# Fitting a minibinder to an arginine-rich site

A surface crowded with arginines poses a choice. Each one ends in a positive charge that can pair with a carboxylate, but it also has a hydrocarbon stalk that a nonpolar side chain can lie against. The site considered here, on an effector-associated domain-containing protein from Anaerolineae, mixes such arginines with prolines and other hydrophobic residues, so a binder has to put charge and nonpolar bulk in suitable places.

Target sequence: MPKFFRSSSPGRMKLKPAKRRKMTKRYHLRNIQHLLTQGFTEPELRDLCFYEPEFRPVHEQLPQGAGKAEIVRRLLEYAKQKVLLDTLLNLAKKHNPGRYQQHQPYVIVSPARPSKNSP

Starting minibinder, 69 residues: LSEDEFQNYFIFYKQLLDNGLLGEREAEDEDEREIAEMGKETRRLIKENPELFKKAKARYEKEKAERAA

Structure prediction before any mutation:
């Protein structure tokens, strides 16, 4: 006796997200540098690199005498190369939300290249 | 340009304006260069389309006010 409780229909609506064009995410690295420099102490930066698994390689490669500026530079370069800038920004926001708000923007969303208006 | 497309340019323009990024800047990397180039293009589009700019600004400010209320 087949028991039919299948209400599964095409539950997924194919909405057309045509109203929103793709925008390109670009990072304002200088502002992120300021956020990390002014929103963290050197020990806090070292702790971020040590306790966050995504950034552990930065911690393992830090020179013994690296100062805060060098740590920030290495962290930013690593995050850019590994596509971890959003992860880094989220961690900074959790750590120092007040400073995070002060150095905006960190991400600039820009339109896709415009089509020329000339016919 | 559709009004929705122009809205995206206004949002971008507003970001640059609010953060003092509309002037010429020396780019340190490719992303900064792209931001500067898009900023120039956006200012050109605004000058060429003042009615779309007025609509986009009004829409943005209306949406901002609704969020604050």
């Amino acid at each position: 006796m087949p028991k039919f409780f299948r209400s599964s229909s095409p539950g997924r609506m194919k909405l057309k997200p045509a109203k929103r064009r793709k925008m390109t995410k670009r990072y304002h690295l200088r502002n992120i540098q300021h956020l990390l420099t002014q929103g963290f102490t050197e020990p806090e930066l070292r702790d971020l690199c040590f306790y966050e698994p995504e950034f552990r390689p930065v911690h393992e490669q830090l020179p013994q005498g690296a100062g805060k500026a060098e740590i920030v530079r290495r962290l930013l370069e690593y995050a850019k190369q590994k596509v971890l800038l959003d992860t880094l920004l989220n961690l900074a926001k959790k750590h120092n939300p007040g400073r995070y708000q002060q150095h905006q923007p960190y991400v600039i969303v820009s339109p896709a290249r415009p089509s020329k208006n000339s016919p | 340009l559709s009004e929705d497309e122009f809205q995206n340019y206004f949002i971008f323009y507003k970001q640059l304006l609010d953060n003092g990024l509309l002037g010429e800047r020396e780019a340190e990397d490719e992303d900064e260069r792209e931001i500067a180039e898009m900023g120039k293009e956006t200012r050109r589009l605004i000058k060429e389309n003042p009615e779309l700019f007025k609509k986009a600004k009004a829409r943005y400010e209306k949406e901002k006010a609704e969020r604050a209320a």

Every structure and outcome below is computed, and none comes from a measurement.

At the start, the binder's first helix lays Tyr9, Phe12 and Gln15 along the target strand that runs from Ile108 to Pro111. A binder loop passes the target's His28 and Arg30, and the second helix gathers Asp31, Glu34 and Ile35 around the target's Arg26. Each round makes replacements in the incumbent, the best binder so far, and is judged against it.

## The helices and their flanks

Round 1 puts leucine in place of Asp31 and tryptophan in place of Met38, and the variant underperforms in silico. In the incumbent's second helix, Asp31 forms a salt bridge with the target's Arg26 while Met38 rests on its Pro111. The variant cannot be placed reliably on the target. The lost charge pair or the bulky indole could be responsible.

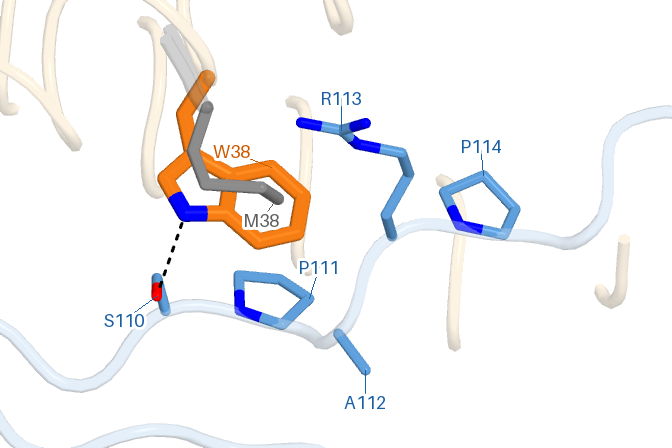
Tryptophan (orange) in place of the binder's Met38 (gray), with target residues Ser110 to Pro114 in blue. In every panel, a dashed line is a polar contact in that particular model; the description keeps to bonds found in a majority of the models.

Round 2 tries threonine in place of Asn8 and leucine in place of Phe12, a pair predicted to be harmful. On the first helix, Asn8 ordinarily meets the target's Met23, and Phe12 covers its Ile108, Ser110 and Pro111. No dependable complex emerges for the variant. Leucine may cover that strand less well than a flat ring, though threonine, a mediocre helix former, could also contribute.

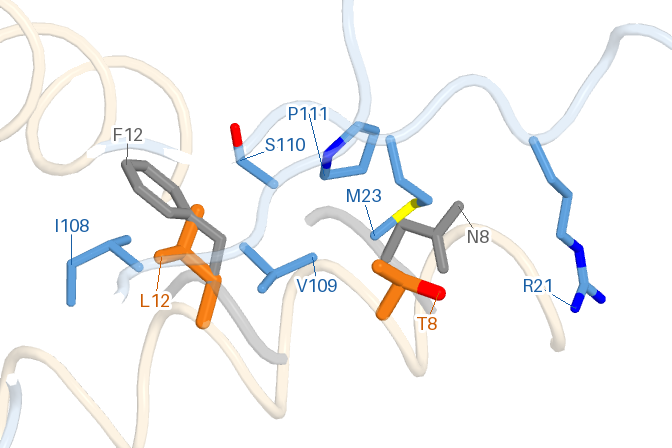
Leucine in place of Phe12 and threonine in place of Asn8, with the target's Arg21, Met23 and Ile108 to Pro111.

In round 3, phenylalanine in place of Glu5 and glutamine in place of Glu28 are together predicted to be harmless, with no gain to unseat the incumbent. Glu5 pairs with the target's Arg21 and the loop's Glu28 with its Arg30, whereas neither newcomer keeps a lasting contact. The binder's Asn8 gains a hydrogen bond to the backbone of target Arg21. Either that bond compensates or these salt bridges are worth little.

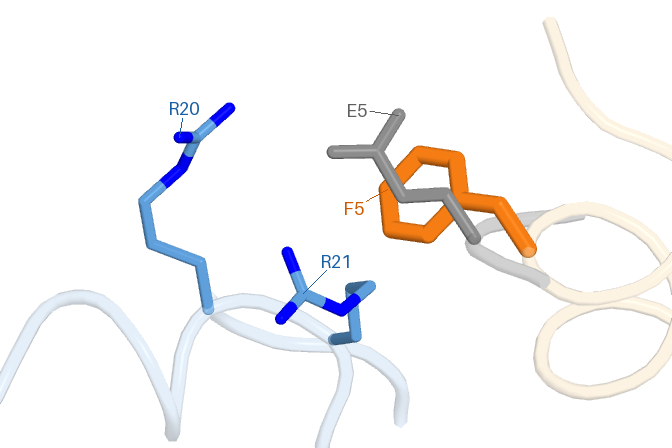
Phenylalanine in place of Glu5, with the target's Arg20 and Arg21.

With phenylalanine in place of Glu37, the round 4 design is expected to be a weaker binder. This second-helix glutamate has no consistent partner on the target at this stage, and the variant's placement is uncertain, so the contacts do not explain the result.

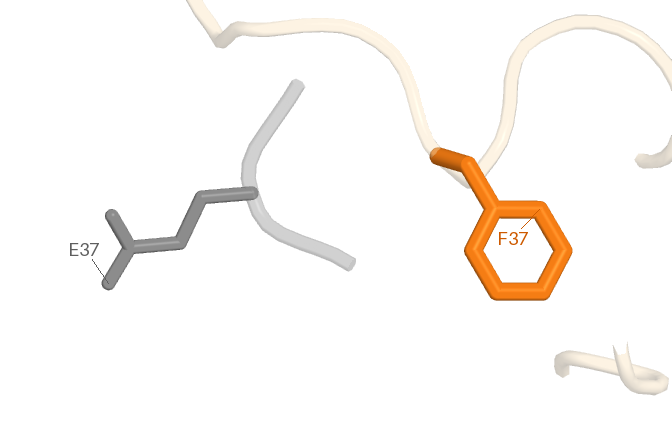
Phenylalanine in place of Glu37, overlaid on the incumbent's pose, with no target residue near enough to draw.

Round 5 combines phenylalanine in place of Tyr9 with glycine in place of Asp31 and underperforms in silico. Tyr9, which lies on the target's Pro111, loses only a hydroxyl. Position 31 loses the whole side chain that pairs with the target's Arg26, and glycine tends to loosen helices. That makes glycine the likelier cause, but the replacements are not separated and the variant has no settled binding mode.

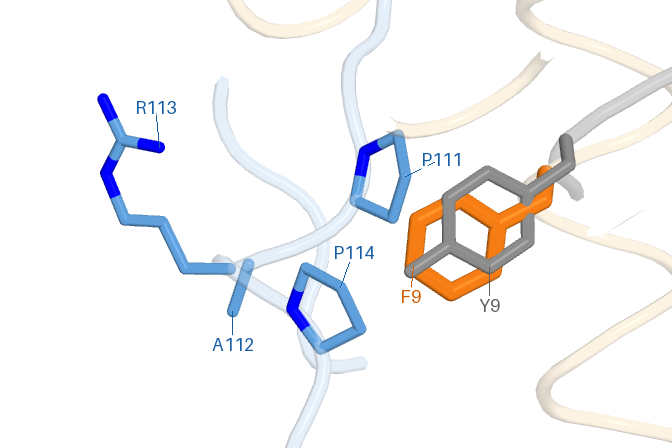
Phenylalanine in place of Tyr9, with target residues Pro111 to Pro114.

## The loop and the neighboring helical faces

Round 6 introduces asparagine in place of Gln15 and methionine in place of Glu28. The result outperforms the incumbent in silico. Gln15 lies against the target's Ile108 and hydrogen-bonds to the backbone of its Val109, while the shorter asparagine only grazes Ile108. Met28 gives up glutamate's salt bridge to target Arg30 but spreads across the target's Leu29, Arg30 and Gln33.

Elsewhere, the binder's Leu16, Leu21 and Asp29 settle against the target's Ile108, Pro105 and Leu29, respectively. Salt bridges disappear between binder Glu5 and target Arg21, and between binder Glu34 and target Arg26. Broader packing seems to outweigh the lost polar contacts, although neither replacement can be credited alone. Both are carried forward.

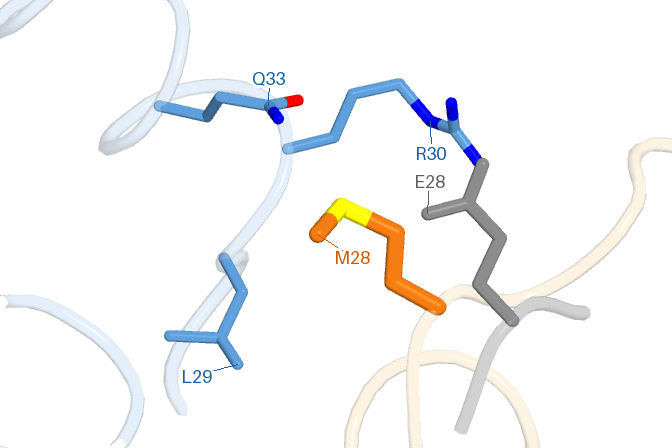
Methionine in place of Glu28, with the target's Leu29, Arg30 and Gln33.

Tyrosine in place of Phe12 and arginine in place of Glu34, the round 7 pair, are predicted to be very harmful. The incumbent's Glu34 now leans on the target's Arg26 and pairs with its Arg113, so an arginine here would face like charges. Tyrosine adds a hydroxyl at a largely nonpolar contact. Either could explain why no credible complex is found.

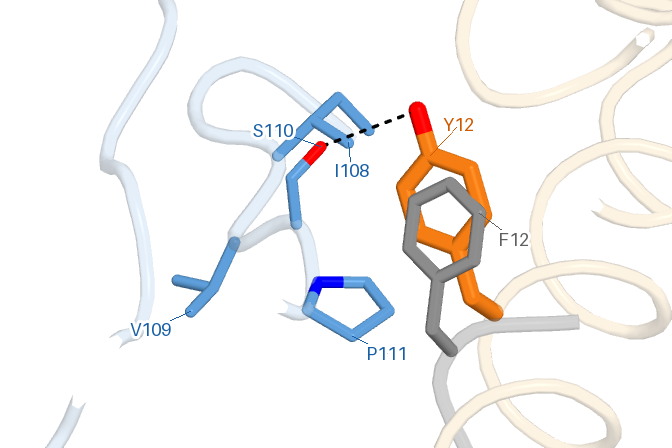
Tyrosine in place of Phe12, with target residues Ile108 to Pro111.

Round 8 puts arginine in place of Glu32 and underperforms badly in silico. From early in the second helix, Glu32 touches the target's His28 and engages its Arg30 through both a backbone hydrogen bond and a salt bridge. The variant has no well-defined position on the target, probably because arginine can neither accept that hydrogen bond nor complement the charge.

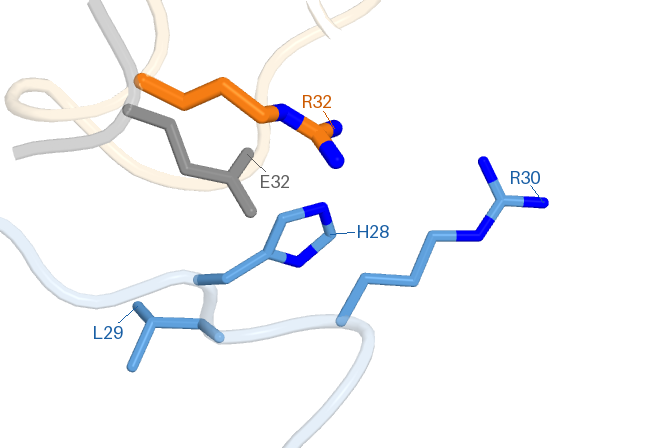
Arginine in place of Glu32, with the target's His28, Leu29 and Arg30.

Round 9 uses lysine in place of Glu32, and this design is expected to be a much weaker binder. Again, no reliable arrangement succeeds the glutamate's hold on the target's His28 and Arg30. Since a slimmer cation also fares poorly, the trouble seems to be the exchange of a carboxylate for a positive charge, more than arginine's shape.

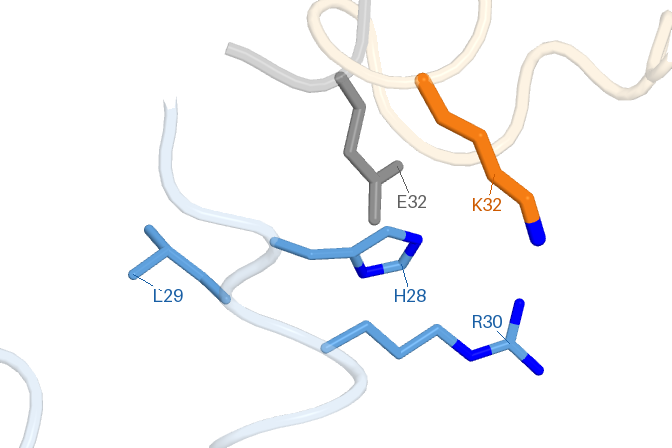
Lysine in place of Glu32, with the target's His28, Leu29 and Arg30.

In round 10, aspartate in place of Ala27 and valine in place of Asp29 are predicted to be strongly harmful as a pair. In the incumbent's loop, Ala27 just brushes the target's Arg30, and Asp29 sits against its Leu29 while pairing with its Lys80. Valine cannot keep that salt bridge, and both replacements might alter the loop's shape. The modelled complex is too uncertain to tell.

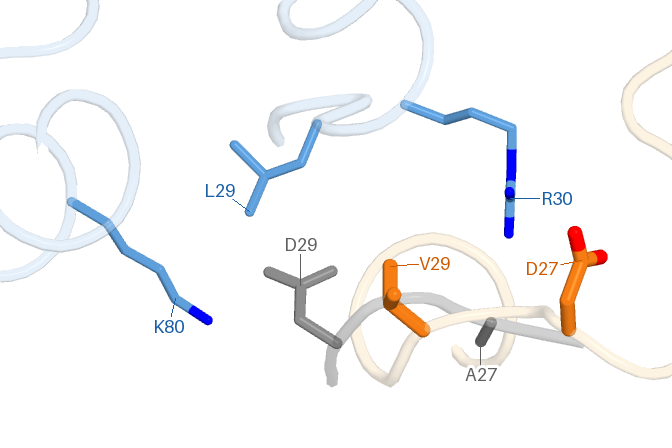
Valine in place of Asp29 and aspartate in place of Ala27, overlaid on the incumbent's pose, with the target's Leu29, Arg30 and Lys80.

Round 11 brings glutamine in place of Phe12 and aspartate in place of Glu32, and it underperforms by a wide margin in silico. With no trustworthy complex to inspect, the reasons are conjectural. Glutamine offers a polar amide where a ring covered the target's Ile108 and Pro111. Aspartate keeps the charge but, being one carbon shorter, may not reach the backbone of target Arg30.

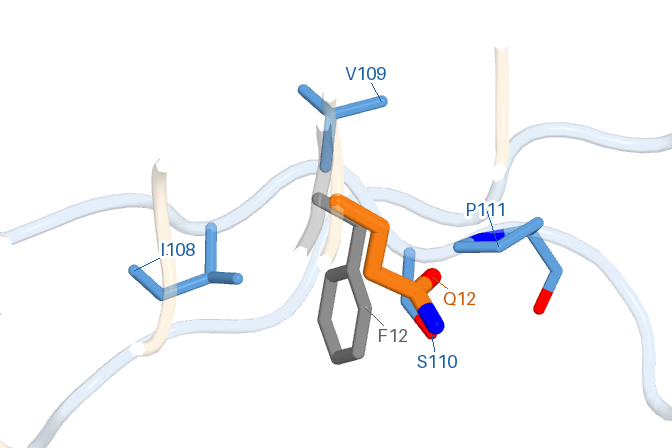
Glutamine in place of Phe12, overlaid on the incumbent's pose, with target residues Ile108 to Pro111.

## Around the target's Pro105 and Arg113

With isoleucine in place of Leu21 and methionine in place of Glu34, the round 12 design is expected to be a stronger binder. In the loop, Ile21 keeps leucine's contacts with the target's His28 and Pro105. Met34 stays against target Arg26 and trades the salt bridge with target Arg113 for packing, plausibly because its flexible, nonpolar chain suits arginine stalks.

The binder's Glu24 also gains a salt bridge to target Arg30, and its Glu32 a hydrogen bond to the backbone of target Leu29. Meanwhile, binder Tyr9 lets go of the target's Ala112 backbone and Pro114, and binder Met38 leaves target Arg113. Both replacements enter the incumbent.

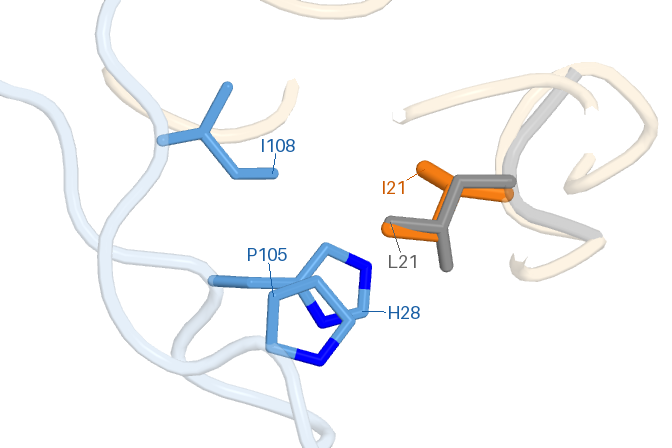
Isoleucine in place of Leu21, with the target's His28, Pro105 and Ile108.

Round 13 tests arginine in place of Lys14, which is predicted to be helpful and is kept. Neither side chain at this first-helix position holds a persistent contact with the target, so the interface offers no direct explanation. An effect on the binder's own helix is possible.

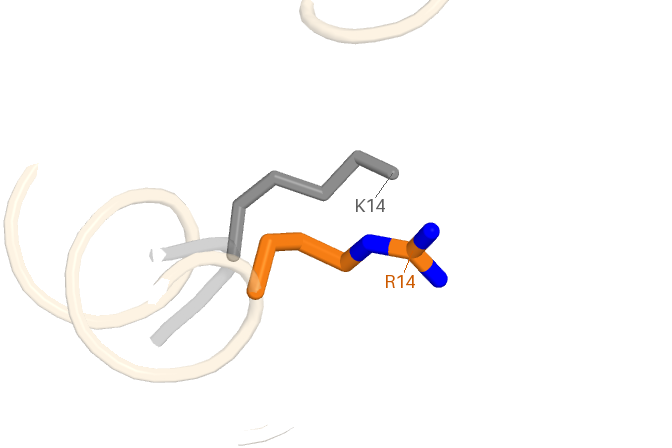
Arginine in place of Lys14, with no target residue near enough to draw.

Aspartate in place of Glu37, in round 14, underperforms in silico. By now Glu37 forms a salt bridge with the target's Arg113, and aspartate makes no stable contact, presumably because its reach is shorter. The binder's Met38 regains its contact with that arginine, but this apparently does not make up the difference.

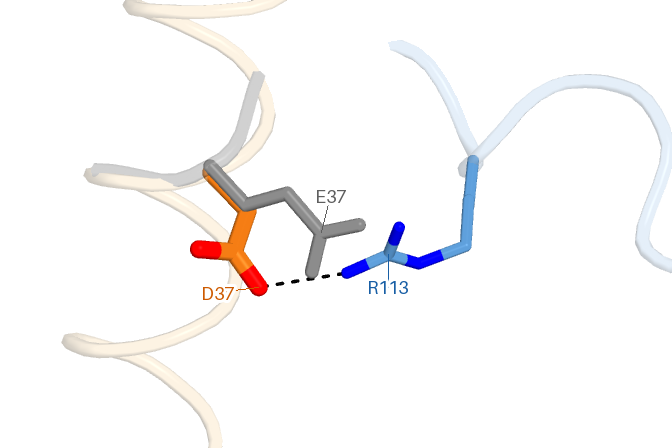
Aspartate in place of Glu37, with the target's Arg113.

Round 15 puts glutamate back in place of Met34, a reversal predicted to be harmful. Glutamate still touches the target's Arg26 and restores the salt bridge to its Arg113, and the contacts that binder Tyr9 and Met38 lost in round 12 return. However, binder Met28 parts from target Gln33, and Met38 from target Pro111. This round isolates position 34 and shows that the predictions prefer methionine even beside arginines, perhaps because it seats the neighboring nonpolar side chains better.

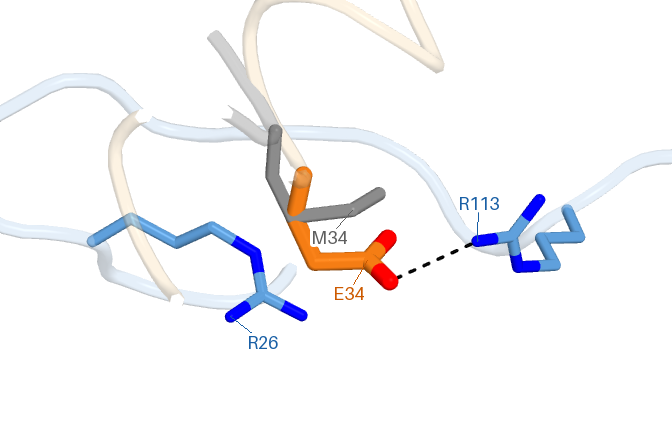
Glutamate in place of Met34, with the target's Arg26 and Arg113.

## The aromatic face and the loop acids

Round 16 pairs tyrosine in place of Phe12 with glycine in place of Glu37, giving a design expected to be a far weaker binder. Its position on the target is unresolved. Glycine removes the salt bridge to target Arg113 and may destabilize the second helix, while tyrosine brings a polar group to the ring that covers target Ile108 and Pro111.

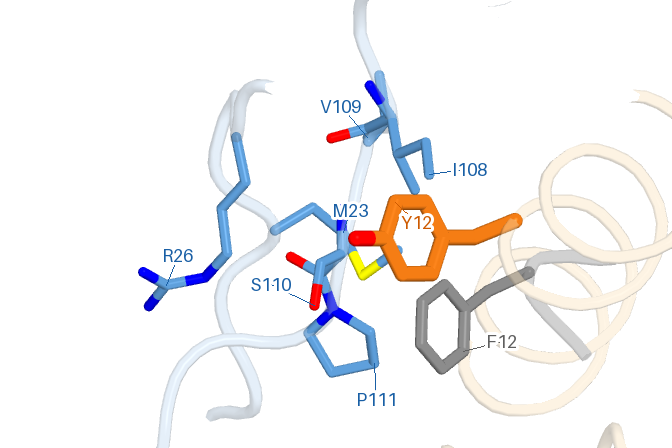
Tyrosine in place of Phe12, overlaid on the incumbent's pose, with the target's Met23, Arg26 and Ile108 to Pro111.

In round 17, tyrosine in place of Phe12 comes with proline in place of Ile21, and the variant underperforms severely in silico. No convincing complex results. Proline restricts the backbone and may distort the loop where Ile21 meets the target's His28 and Pro105. Every design with Tyr12 fares very poorly, which casts suspicion on the hydroxyl, but each also carries another plausible cause.

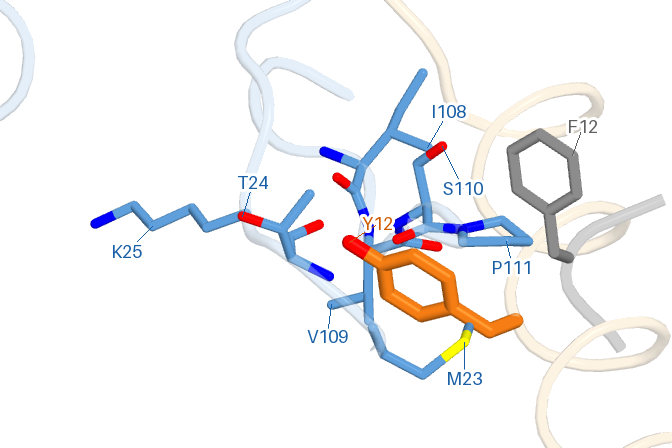
Tyrosine in place of Phe12, overlaid on the incumbent's pose, with target residues Met23 to Lys25 and Ile108 to Pro111.

Round 18 sets glutamine in place of both Tyr9 and Met34, a combination predicted to be highly harmful. The incumbent's Tyr9 rests on the target's Pro111, and Met34 on its Arg26 and Arg113. The variant finds no clear docking arrangement. Glutamine is about as long as methionine, but its amide is probably a poor substitute for nonpolar surface at one or both positions.

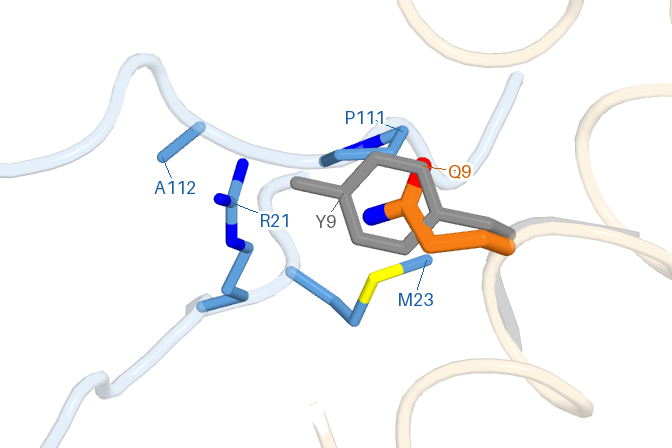
Glutamine in place of Tyr9, overlaid on the incumbent's pose, with the target's Arg21, Met23, Pro111 and Ala112.

Round 19, with tyrosine in place of Glu26 and asparagine in place of Asp29, greatly underperforms in silico. Glu26 hydrogen-bonds through its backbone to the target's Arg30, whereas tyrosine simply lies against that residue. Asn29 retains the contact with target Leu29 but loses the salt bridge to target Lys80. Packing alone seems insufficient here, and removing negative charge from the loop may reduce its attraction to this basic surface.

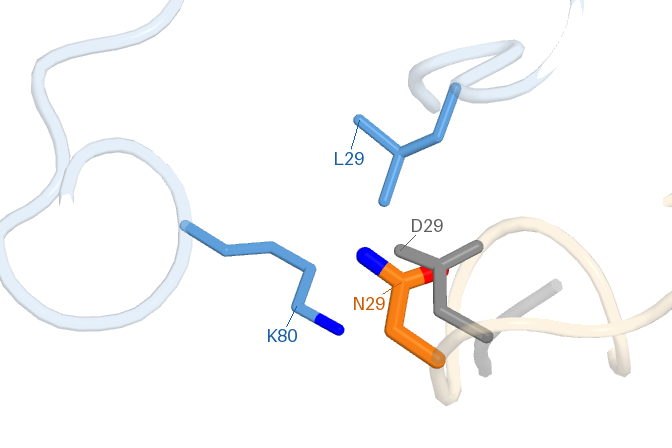
Asparagine in place of Asp29, with the target's Leu29 and Lys80.

## The whole interface

The best design overall is the incumbent from round 13, which is expected to be a much stronger binder than the start. It carries arginine in place of Lys14, asparagine in place of Gln15, isoleucine in place of Leu21, and methionine in place of both Glu28 and Glu34.

Its sequence: LSEDEFQNYFIFYRNLLDNGILGEREAMDEDERMIAEMGKETRRLIKENPELFKKAKARYEKEKAERAA

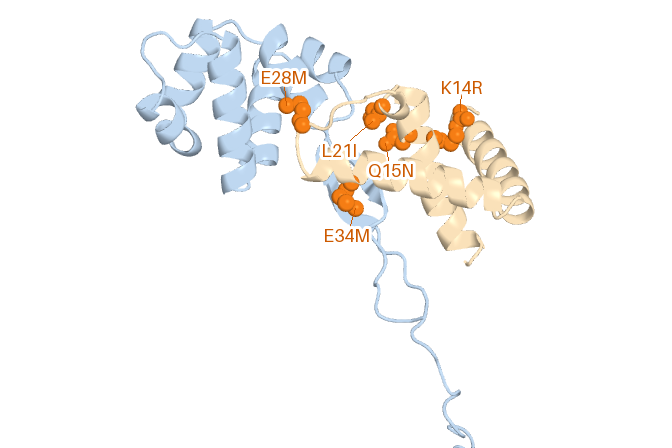
The final complex, with the target in pale blue, the binder in pale orange and side chains that differ from the start as orange spheres.

In this confidently modelled interface, the predictions favor nonpolar cover for the target's Pro105, Ile108 and Pro111. The binder supplies it through Phe12, supported by Tyr9, Leu16, Ile21, Ile35 and Met38. They also favor methionine at binder position 34, against the target's Arg26 and Arg113. Methionine appears to suit position 28 too, although it arrives together with another replacement.

Acidic side chains are favored where they reach a specific partner. The clearest case is the binder's Glu32, which engages both the target backbone at Leu29 and Arg30 and the charge of Arg30. Binder Glu37 seems to need its full length to reach target Arg113. Paired replacements suggest, less directly, keeping binder Asp29 opposite target Lys80 and binder Asp31 opposite target Arg26.

The predictions argue against a positive charge at binder position 32, a return to glutamate at 34, and a shortened or aromatic side chain at 37. With less certainty about the individual causes, they also discourage replacing Phe12, stripping the acids from positions 26, 29 and 31, and putting glycine in the second helix or proline at position 21.